Side-chain changes in a minibinder for a LuxR-type domain

The target was an HTH luxR-type domain-containing protein from a Dehalococcoidia bacterium, or possibly one domain of it. Its site was a largely helical surface with nonpolar side chains interspersed among polar and charged ones. The binder was a three-helix minibinder of 75 residues.

Target sequence: MPASRYHELPPRLRPVLVELIKGQTNAEIASSCALTVHTIEKYVSDLLAFFQCRNRTELISRTLRGEFGDLTDFGEVSV

Starting binder: MSKKELKRLYERAFMIYAIEQMEEVRRLAKRDKKSGKPSKESLAARAELRKIMQADEEEAEELAKKYLARKAAAQ

Modelled complex:
């Protein structure tokens, strides 16, 4: 079983991946962050290259299948 | 705690903080739409989220440490 690869990503890309999984468009992410759509497009392109995915649909599908590790490792801190 | 375990803790905290800030920006944007103009609070939240979305490894760790310190102080 491959180890989690999310720890190898630059930190700035990790939230973008989570937003993509939530179904946010590049424009929606850019608007929330006060960054340009061009910058978000570059971040998505970097994600595709890192995970060797051909397109956004493949990236989302393989992420949801757990092929790159468990995203919930980033989402649980007890309060 | 090992250095590896501490690094993983910071990575988790960074992500939780990032997600919380995204939700806060969205909440304020909805409020601003009702009032018709962005507030100082909304602009500050967007600036903080922009810092998160541009963070390198060292900056992300520092943000994570600050977040955890605030949570510990809150109980």
């Amino acid at each position: 079983m491959p180890a989690s690869r999310y720890h190898e990503l630059p930190p700035r890309l990790r939230p973008v991946l989570v937003e993509l999984i939530k179904g946010q468009t590049n424009a929606e992410i850019a608007s929330s962050c006060a960054l340009t759509v061009h910058t978000i497009e570059k971040y998505v392109s970097d994600l595709l290259a890192f995970f060797q995915c051909r397109n956004r649909t493949e990236l989302i599908s393989r992420t949801l299948r757990g092929e790159f590790g468990d995203l919930t490792d980033f989402g649980e801190v007890s309060v | 705690m090992s250095k590896k375990e501490l690094k993983r803790l910071y990575e988790r905290a960074f992500m939780i903080y990032a997600i919380e800030q995204m939700e806060e920006v969205r909440r304020l944007a909805k409020r601003d739409k009702k009032s018709g103009k962005p507030s100082k609070e909304s602009l500050a939240a967007r600036a903080e989220l922009r810092k998160i979305m541009q963070a390198d490894e060292e900056e992300a760790e520092e943000l994570a440490k600050k977040y955890l310190a605030r949570k510990a102080a809150a109980q």

At the start, the binder's first helix ran from target His7 and Phe74 across Pro15 to Glu19. Its second helix met target Ser31 to Leu35 and Tyr43, and its third covered target Pro11.

Structures and outcomes were computed, not measured, with each change judged by how a structure prediction model scored the interface. Every step altered binder residues in the running best and was compared with it.

Step 1. Lys4→Leu/Leu49→Met came out ahead in the prediction and became the running best. On the second helix, Leu49 had rested against target Ser32 and Cys33, whereas the longer, unbranched methionine lay against Cys33 and Ala34. Binder Met22 shifted from target Pro15 to Ser32 and Cys33, and binder Arg8 gained a hydrogen bond to target His7. This repacking may explain the gain, although a contribution from position 4, outside the interface, could not be excluded.

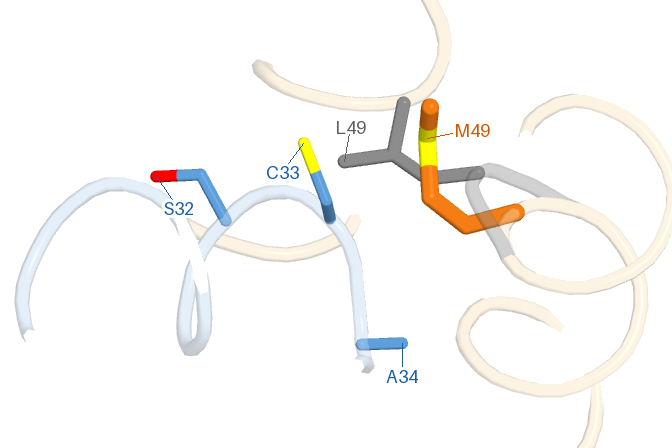
Leu49→Met beside target Ser32, Cys33 and Ala34, with the old side chain gray, the new one orange and target residues blue. Dashes in these pictures mark polar contacts in a single prediction; some don't hold up in repeat predictions, and the text doesn't count them.

Step 2. Glu11→Ser/Arg12→Asp was inferior by the score and was dropped. On the first helix, serine kept the hydrogen bond to target His7 and added one to Arg14. Aspartate, however, lost the arginine's packing against target Asp73 and Phe74. A short acid probably suited that acidic and aromatic patch poorly, though either change could have been costly.

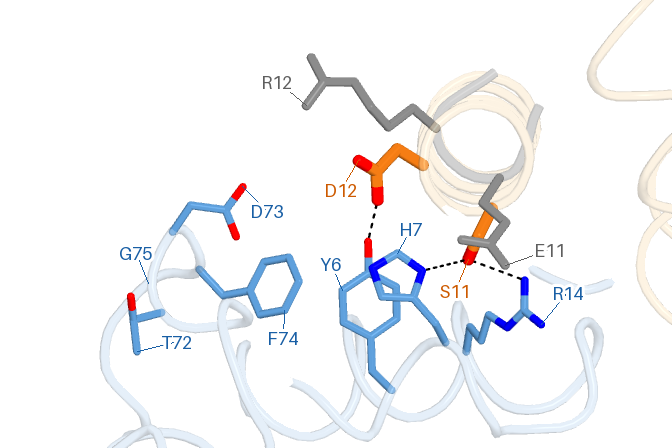
Glu11→Ser/Arg12→Asp with target His7, Arg14, Asp73 and Phe74.

Step 3. Ala18→Pro/Met53→Ser fell far behind in the prediction, and the binder could not be placed reliably. Ala18 had touched target Pro15, while Met53 had spanned target Pro15, Cys33, Leu35 and Tyr43. Proline may have distorted the first helix, and serine was probably too small and polar to fill the methionine's place.

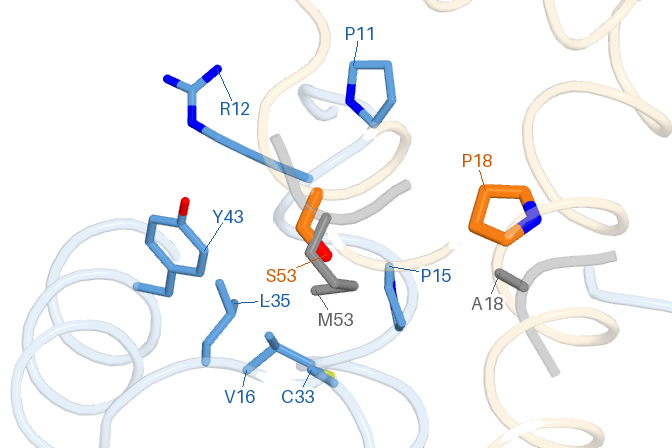
Ala18→Pro/Met53→Ser near target Pro15, Cys33, Leu35 and Tyr43.

Step 4. Met22→Phe/Met49→Tyr was expected to reduce affinity greatly. No dependable arrangement of the complex emerged. Both methionines had leaned on target Cys33 from different helices, so two rigid rings may have crowded a space that flexible chains could share.

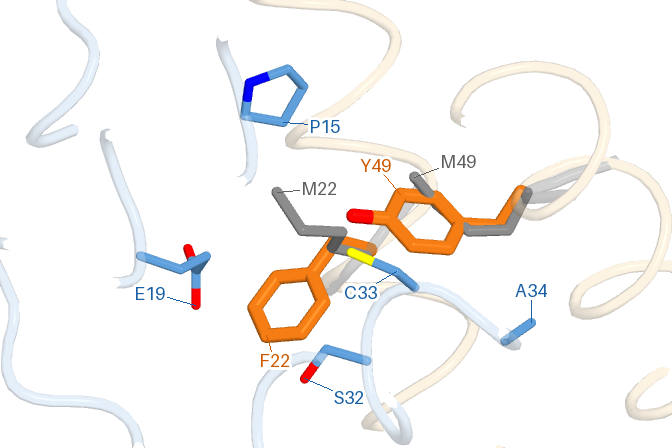
Met22→Phe/Met49→Tyr laid onto the earlier design's pose, with target Glu19, Ser32, Cys33 and Ala34.

Step 5. With Glu11→His/Arg12→Glu, the design came out behind in the prediction. Histidine still hydrogen-bonded to target His7 and also reached Arg14. The new glutamate only grazed target Asp73 and Gly75, leaving Phe74, and binder Arg8 lost its hydrogen bond. As in step 2, removing the acid at position 11 and placing one near target Asp73 were both plausible causes.

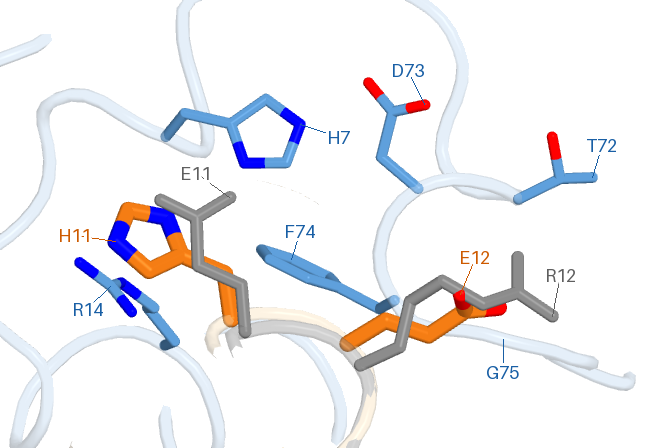
Glu11→His/Arg12→Glu with target His7, Arg14, Asp73 and Phe74.

Step 6. Glu11→Gln/Met22→Lys proved far inferior by the score. Glutamine bonded to the backbone of target His7. Lysine formed a salt bridge with target Glu19 but gave up the methionine's contact with Cys33, and binder Arg26 lost its hydrogen bond to target Ser32. The new ion pair apparently could not repay the loss of nonpolar packing, of the charge at position 11, or of both.

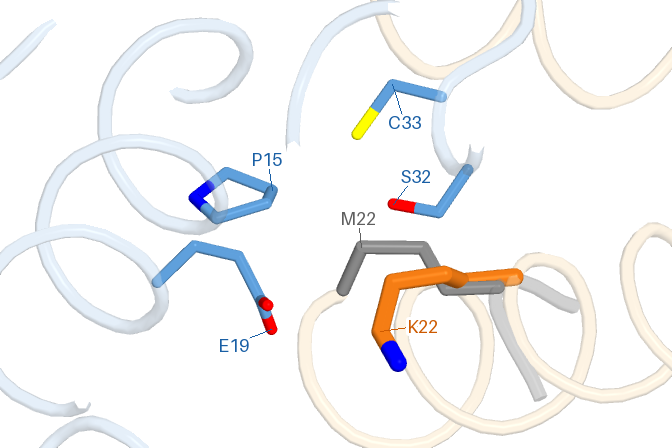
Met22→Lys among target Pro15, Glu19, Ser32 and Cys33.

Step 7. For Glu11→Gln/Ala18→Phe, a large reduction in affinity was predicted, and the binder's position became uncertain. Alanine had fitted against target Pro15, where a phenyl ring may have lacked room. The acid facing target His7 disappeared at the same time, so the ring alone could not be blamed.

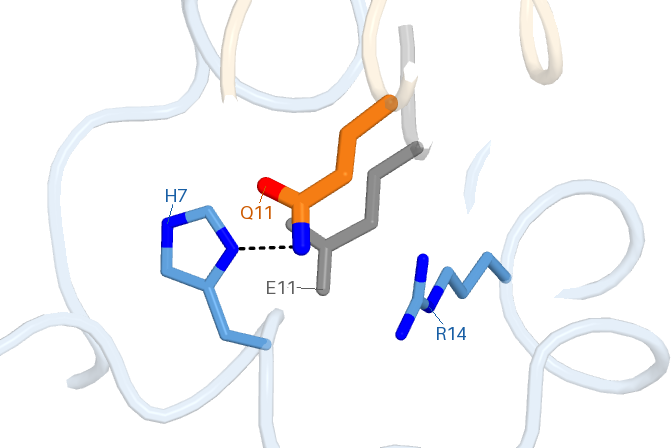
Glu11→Gln beside target His7 and Arg14.

Step 8. Met22→Phe/Gln54→His came out far behind in the prediction, with no trustworthy model of the complex. Gln54, on the second helix, had made no lasting target contact. Suspicion therefore fell mainly on phenylalanine, which may have been unable to follow methionine's path along target Glu19, Ser32 and Cys33.

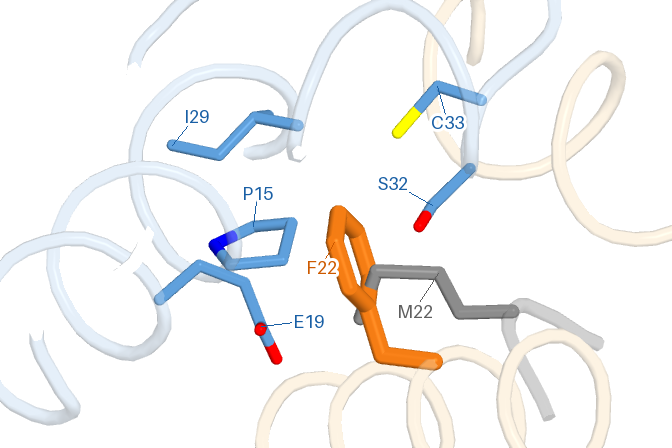
Met22→Phe with target Pro15, Glu19, Ile29, Ser32 and Cys33.

Step 9. Gln54→Glu/Glu57→Tyr left the score about level and was not kept. Position 54 stayed clear of the target. On the third helix, tyrosine gave up the salt bridge to target Arg14, but retained Pro11, added Pro10 and hydrogen-bonded to the backbone of Glu8. The new contacts seemed to offset the lost one.

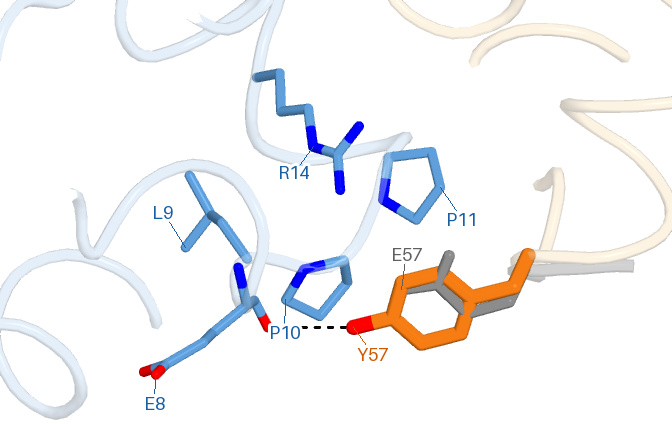
Glu57→Tyr near target Glu8, Pro10, Pro11 and Arg14.

Step 10. Arg8→Lys/Arg12→His was markedly inferior by the score and yielded no reliable binding geometry. These first-helix arginines had held target His7 and the target's Asp73 and Phe74, respectively. Histidine, shorter and mostly neutral, probably replaced the second poorly, although its effect was not separated from that of lysine.

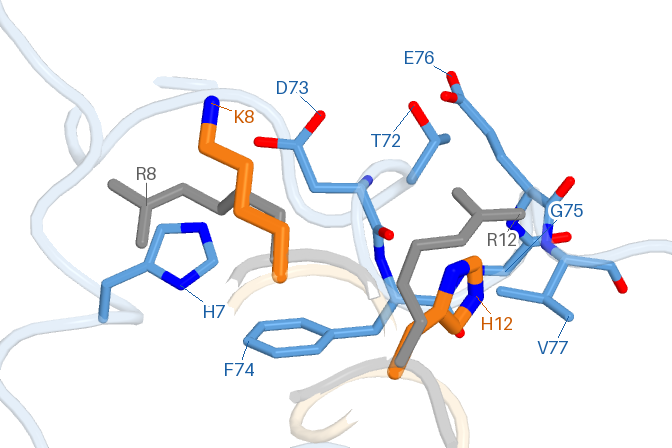
Arg8→Lys/Arg12→His with target His7, Asp73 and Phe74.

Step 11. Met22→Leu/Arg26→Glu was expected to reduce affinity sharply, and the contacts could no longer be assigned with confidence. Arg26, on the first helix, had formed a salt bridge with target Glu19 and a hydrogen bond with Ser32. Reversing its charge presumably turned attraction into repulsion, while branched leucine may have lacked methionine's reach.

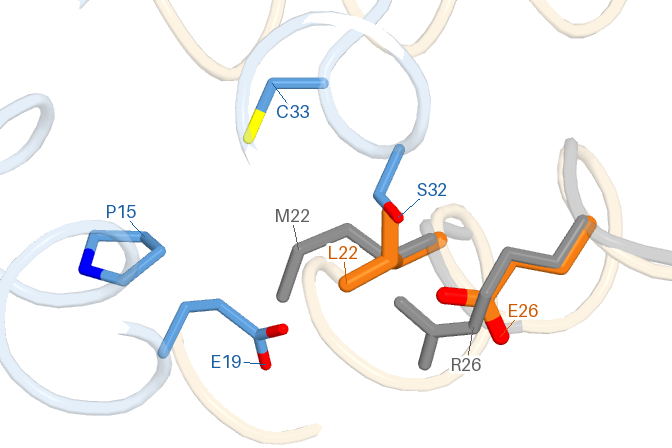
Met22→Leu/Arg26→Glu superimposed on the earlier design's pose, beside target Glu19, Ser32 and Cys33.

Step 12. Leu4→Lys/Met53→Asn ended far behind in the prediction, without a credible placement on the target. Position 4 had been outside the interface and merely regained its starting residue. The likelier cause was the short, polar asparagine, which, like serine earlier, seemed ill suited to the surface formed by target Pro15, Cys33, Leu35 and Tyr43.

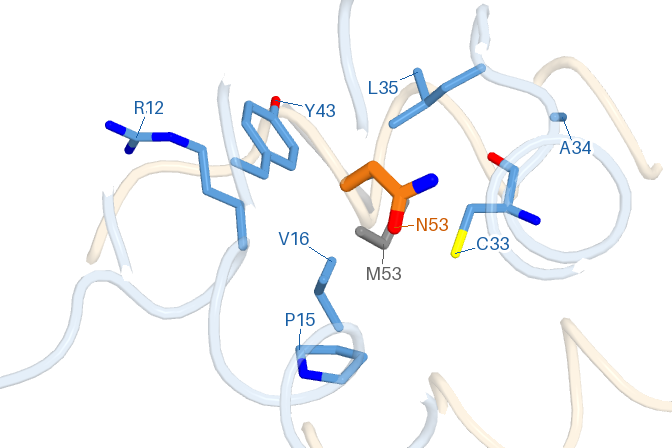
Met53→Asn laid onto the earlier design's pose, among target Pro15, Cys33, Leu35 and Tyr43.

Step 13. By the score, Arg8→Gln/Arg26→Lys was far inferior, and the binding mode was left unresolved. The arginines had gripped target His7 at one end of the first helix's contact surface and target Glu19 and Ser32 at the other. Lysine preserved the charge at position 26, but neither replacement had arginine's broad hydrogen-bonding guanidinium group, which may have mattered at either end.

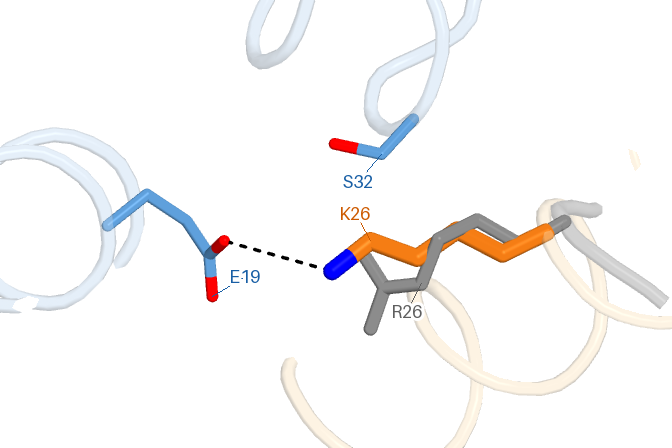
Arg26→Lys beside target Glu19 and Ser32.

Step 14. Arg8→His/Ala55→Asp was predicted to reduce affinity. Histidine retained both the hydrogen bond and the packing with target His7. In the binder's loop, aspartate only brushed target Pro11 and Arg12, as alanine had. The contacts did not explain the decline.

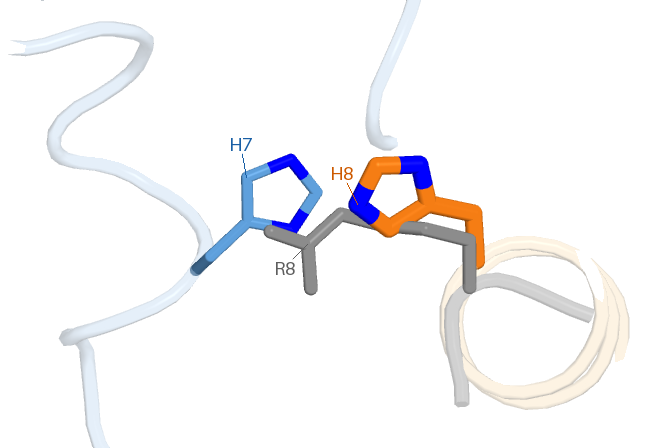
Arg8→His next to target His7.

Step 15. Ile19→Phe/Glu59→Thr was expected to enhance affinity and replaced the step 1 design as the running best. In that design, binder Ile19 on the first helix had made no persistent target contact. Phenylalanine reached target Pro15 and Val18, and binder Met22 regained target Pro15. Position 59, on the third helix, remained away from the target, so better coverage of this nonpolar patch was the probable, though not isolated, source of the gain.

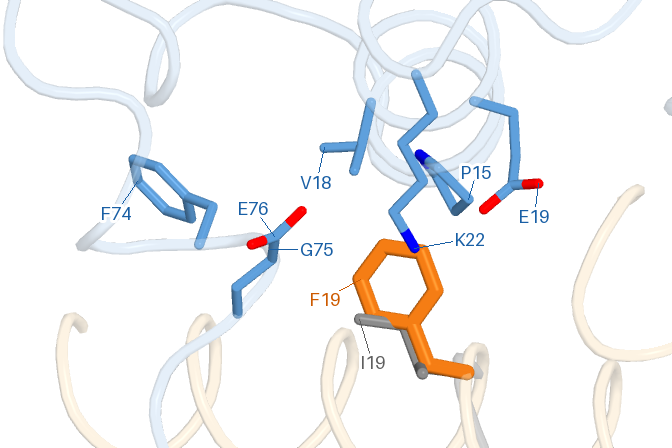
Ile19→Phe with target Pro15, Val18, Glu19 and Phe74.

Step 16. Glu11→Lys/Met15→Arg came out far behind the new running best in the prediction, and its orientation on the target was in doubt. Glu11 had hydrogen-bonded to target His7, and Met15, a helical turn away, had lain across target Arg14, Pro15 and Phe74. Two positive charges near target Arg14 were probably repelled, and nonpolar packing may also have suffered.

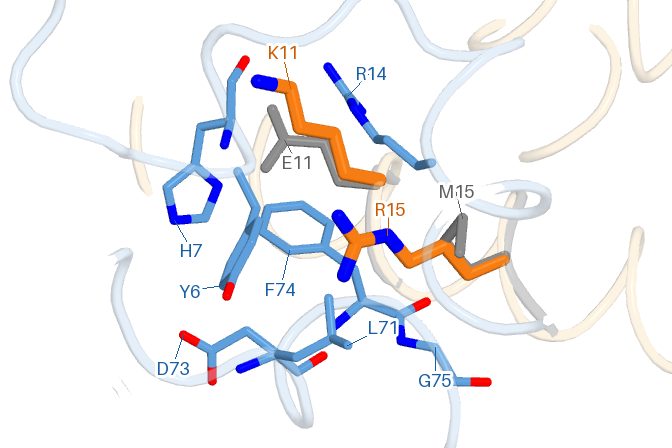
Glu11→Lys/Met15→Arg superimposed on the earlier design's pose, near target His7, Arg14 and Phe74.

Step 17. Glu11→Gln/Lys71→His was greatly inferior by the score. Glutamine kept a hydrogen bond to target His7, but its packing moved from Phe74 to His7, and binder Phe19 lost target Pro15. Position 71, on the third helix, had no stable contact before or after. Because glutamine closely matches glutamate in size, the result suggested that the negative charge mattered.

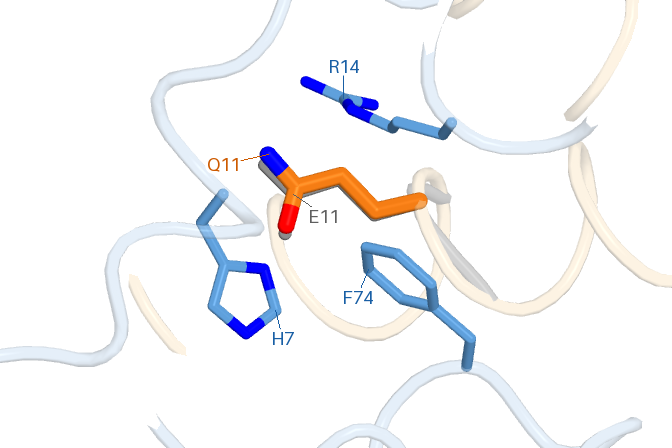
Glu11→Gln with target His7, Arg14 and Phe74.

Step 18. With Glu11→His/Ala55→Thr, a steep reduction in affinity was expected. Histidine bonded to target His7 and lay against Arg14 but left Phe74, and binder Phe19 again slipped off target Pro15. Threonine, like alanine, scarcely met the target. A hydrogen bond without the acid once more seemed insufficient.

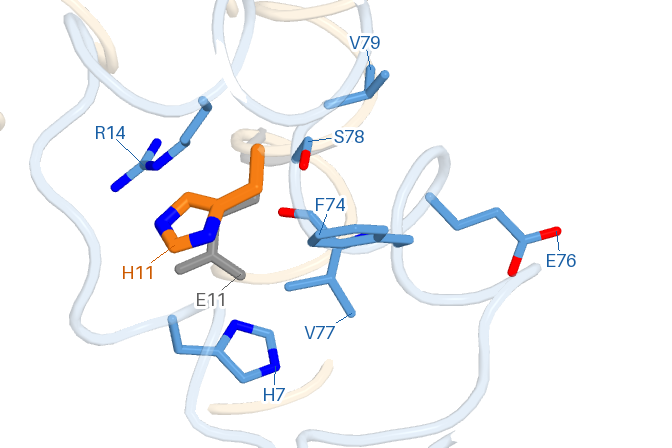
Glu11→His near target His7, Arg14 and Phe74.

Step 19. Arg8→Lys/Glu11→Asp came out about even in the prediction, and the running best stood. Lysine touched target Ala3 and His7 without arginine's hydrogen bond, while aspartate bonded to target His7 and formed a salt bridge with Arg14. Binder Lys7 gained a bond to the backbone of target His7 but approached the like-charged Arg14, and binder Phe19 and Met22 both lost target Pro15. Gains and losses appeared to balance, consistent with a preference for an acid at position 11.

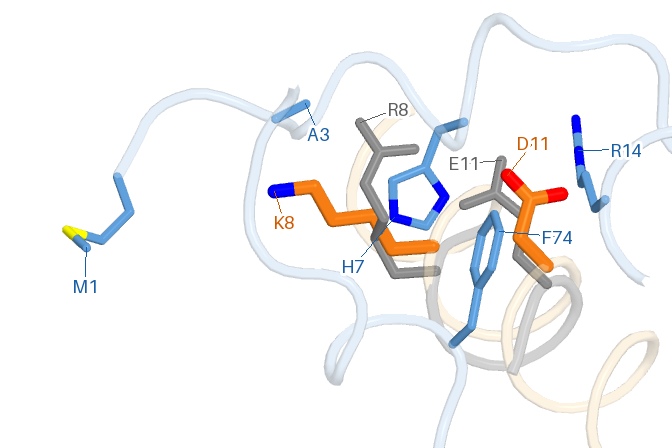
Arg8→Lys/Glu11→Asp with target Ala3, His7, Arg14 and Phe74.

The best design overall came from step 15. It carried Lys4→Leu/Ile19→Phe/Leu49→Met/Glu59→Thr, had a confidently modelled interface and came out far ahead of the start in the prediction.

Final binder: MSKLELKRLYERAFMIYAFEQMEEVRRLAKRDKKSGKPSKESLAARAEMRKIMQADEETAEELAKKYLARKAAAQ

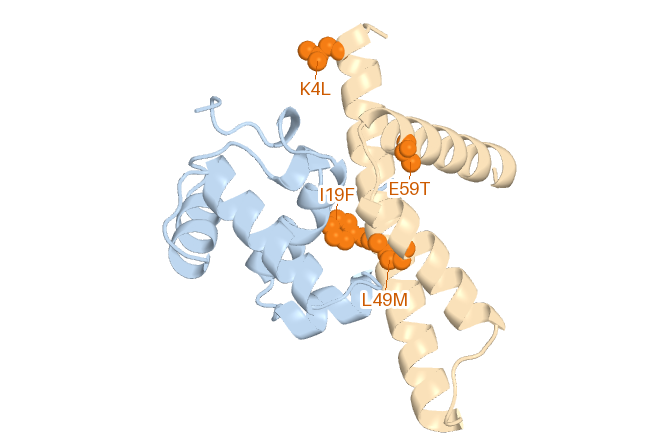
The whole final complex, with the target pale blue, the binder pale orange and side chains that differ from the start as orange spheres.

Against this target, the predictions favored a nonpolar center flanked by charged side chains, although the paired changes left each position's role an inference. At the center, binder Met15, Phe19, Met22 and Met53 surrounded target Pro15. An aromatic ring suited binder position 19, where it also reached target Val18, whereas flexible methionines suited binder positions 22, 49 and 53 around target Cys33. Binder position 18 fared best as a small, helix-forming alanine.

At the edges, the predictions favored an acid at binder position 11, near target His7 and Arg14, and arginines at binder positions 12 and 26, facing target Asp73 and Glu19. Binder position 8 suited a long basic side chain against target His7, with lysine tolerated alongside binder Asp11. Binder position 57 accepted glutamate or tyrosine over target Pro11. The predictions argued against binders with neutral or positive residues at 11, acids at 12 or 26, arginine at 15, proline or a large ring at 18, phenylalanine, leucine or lysine at 22, and short polar residues at 53.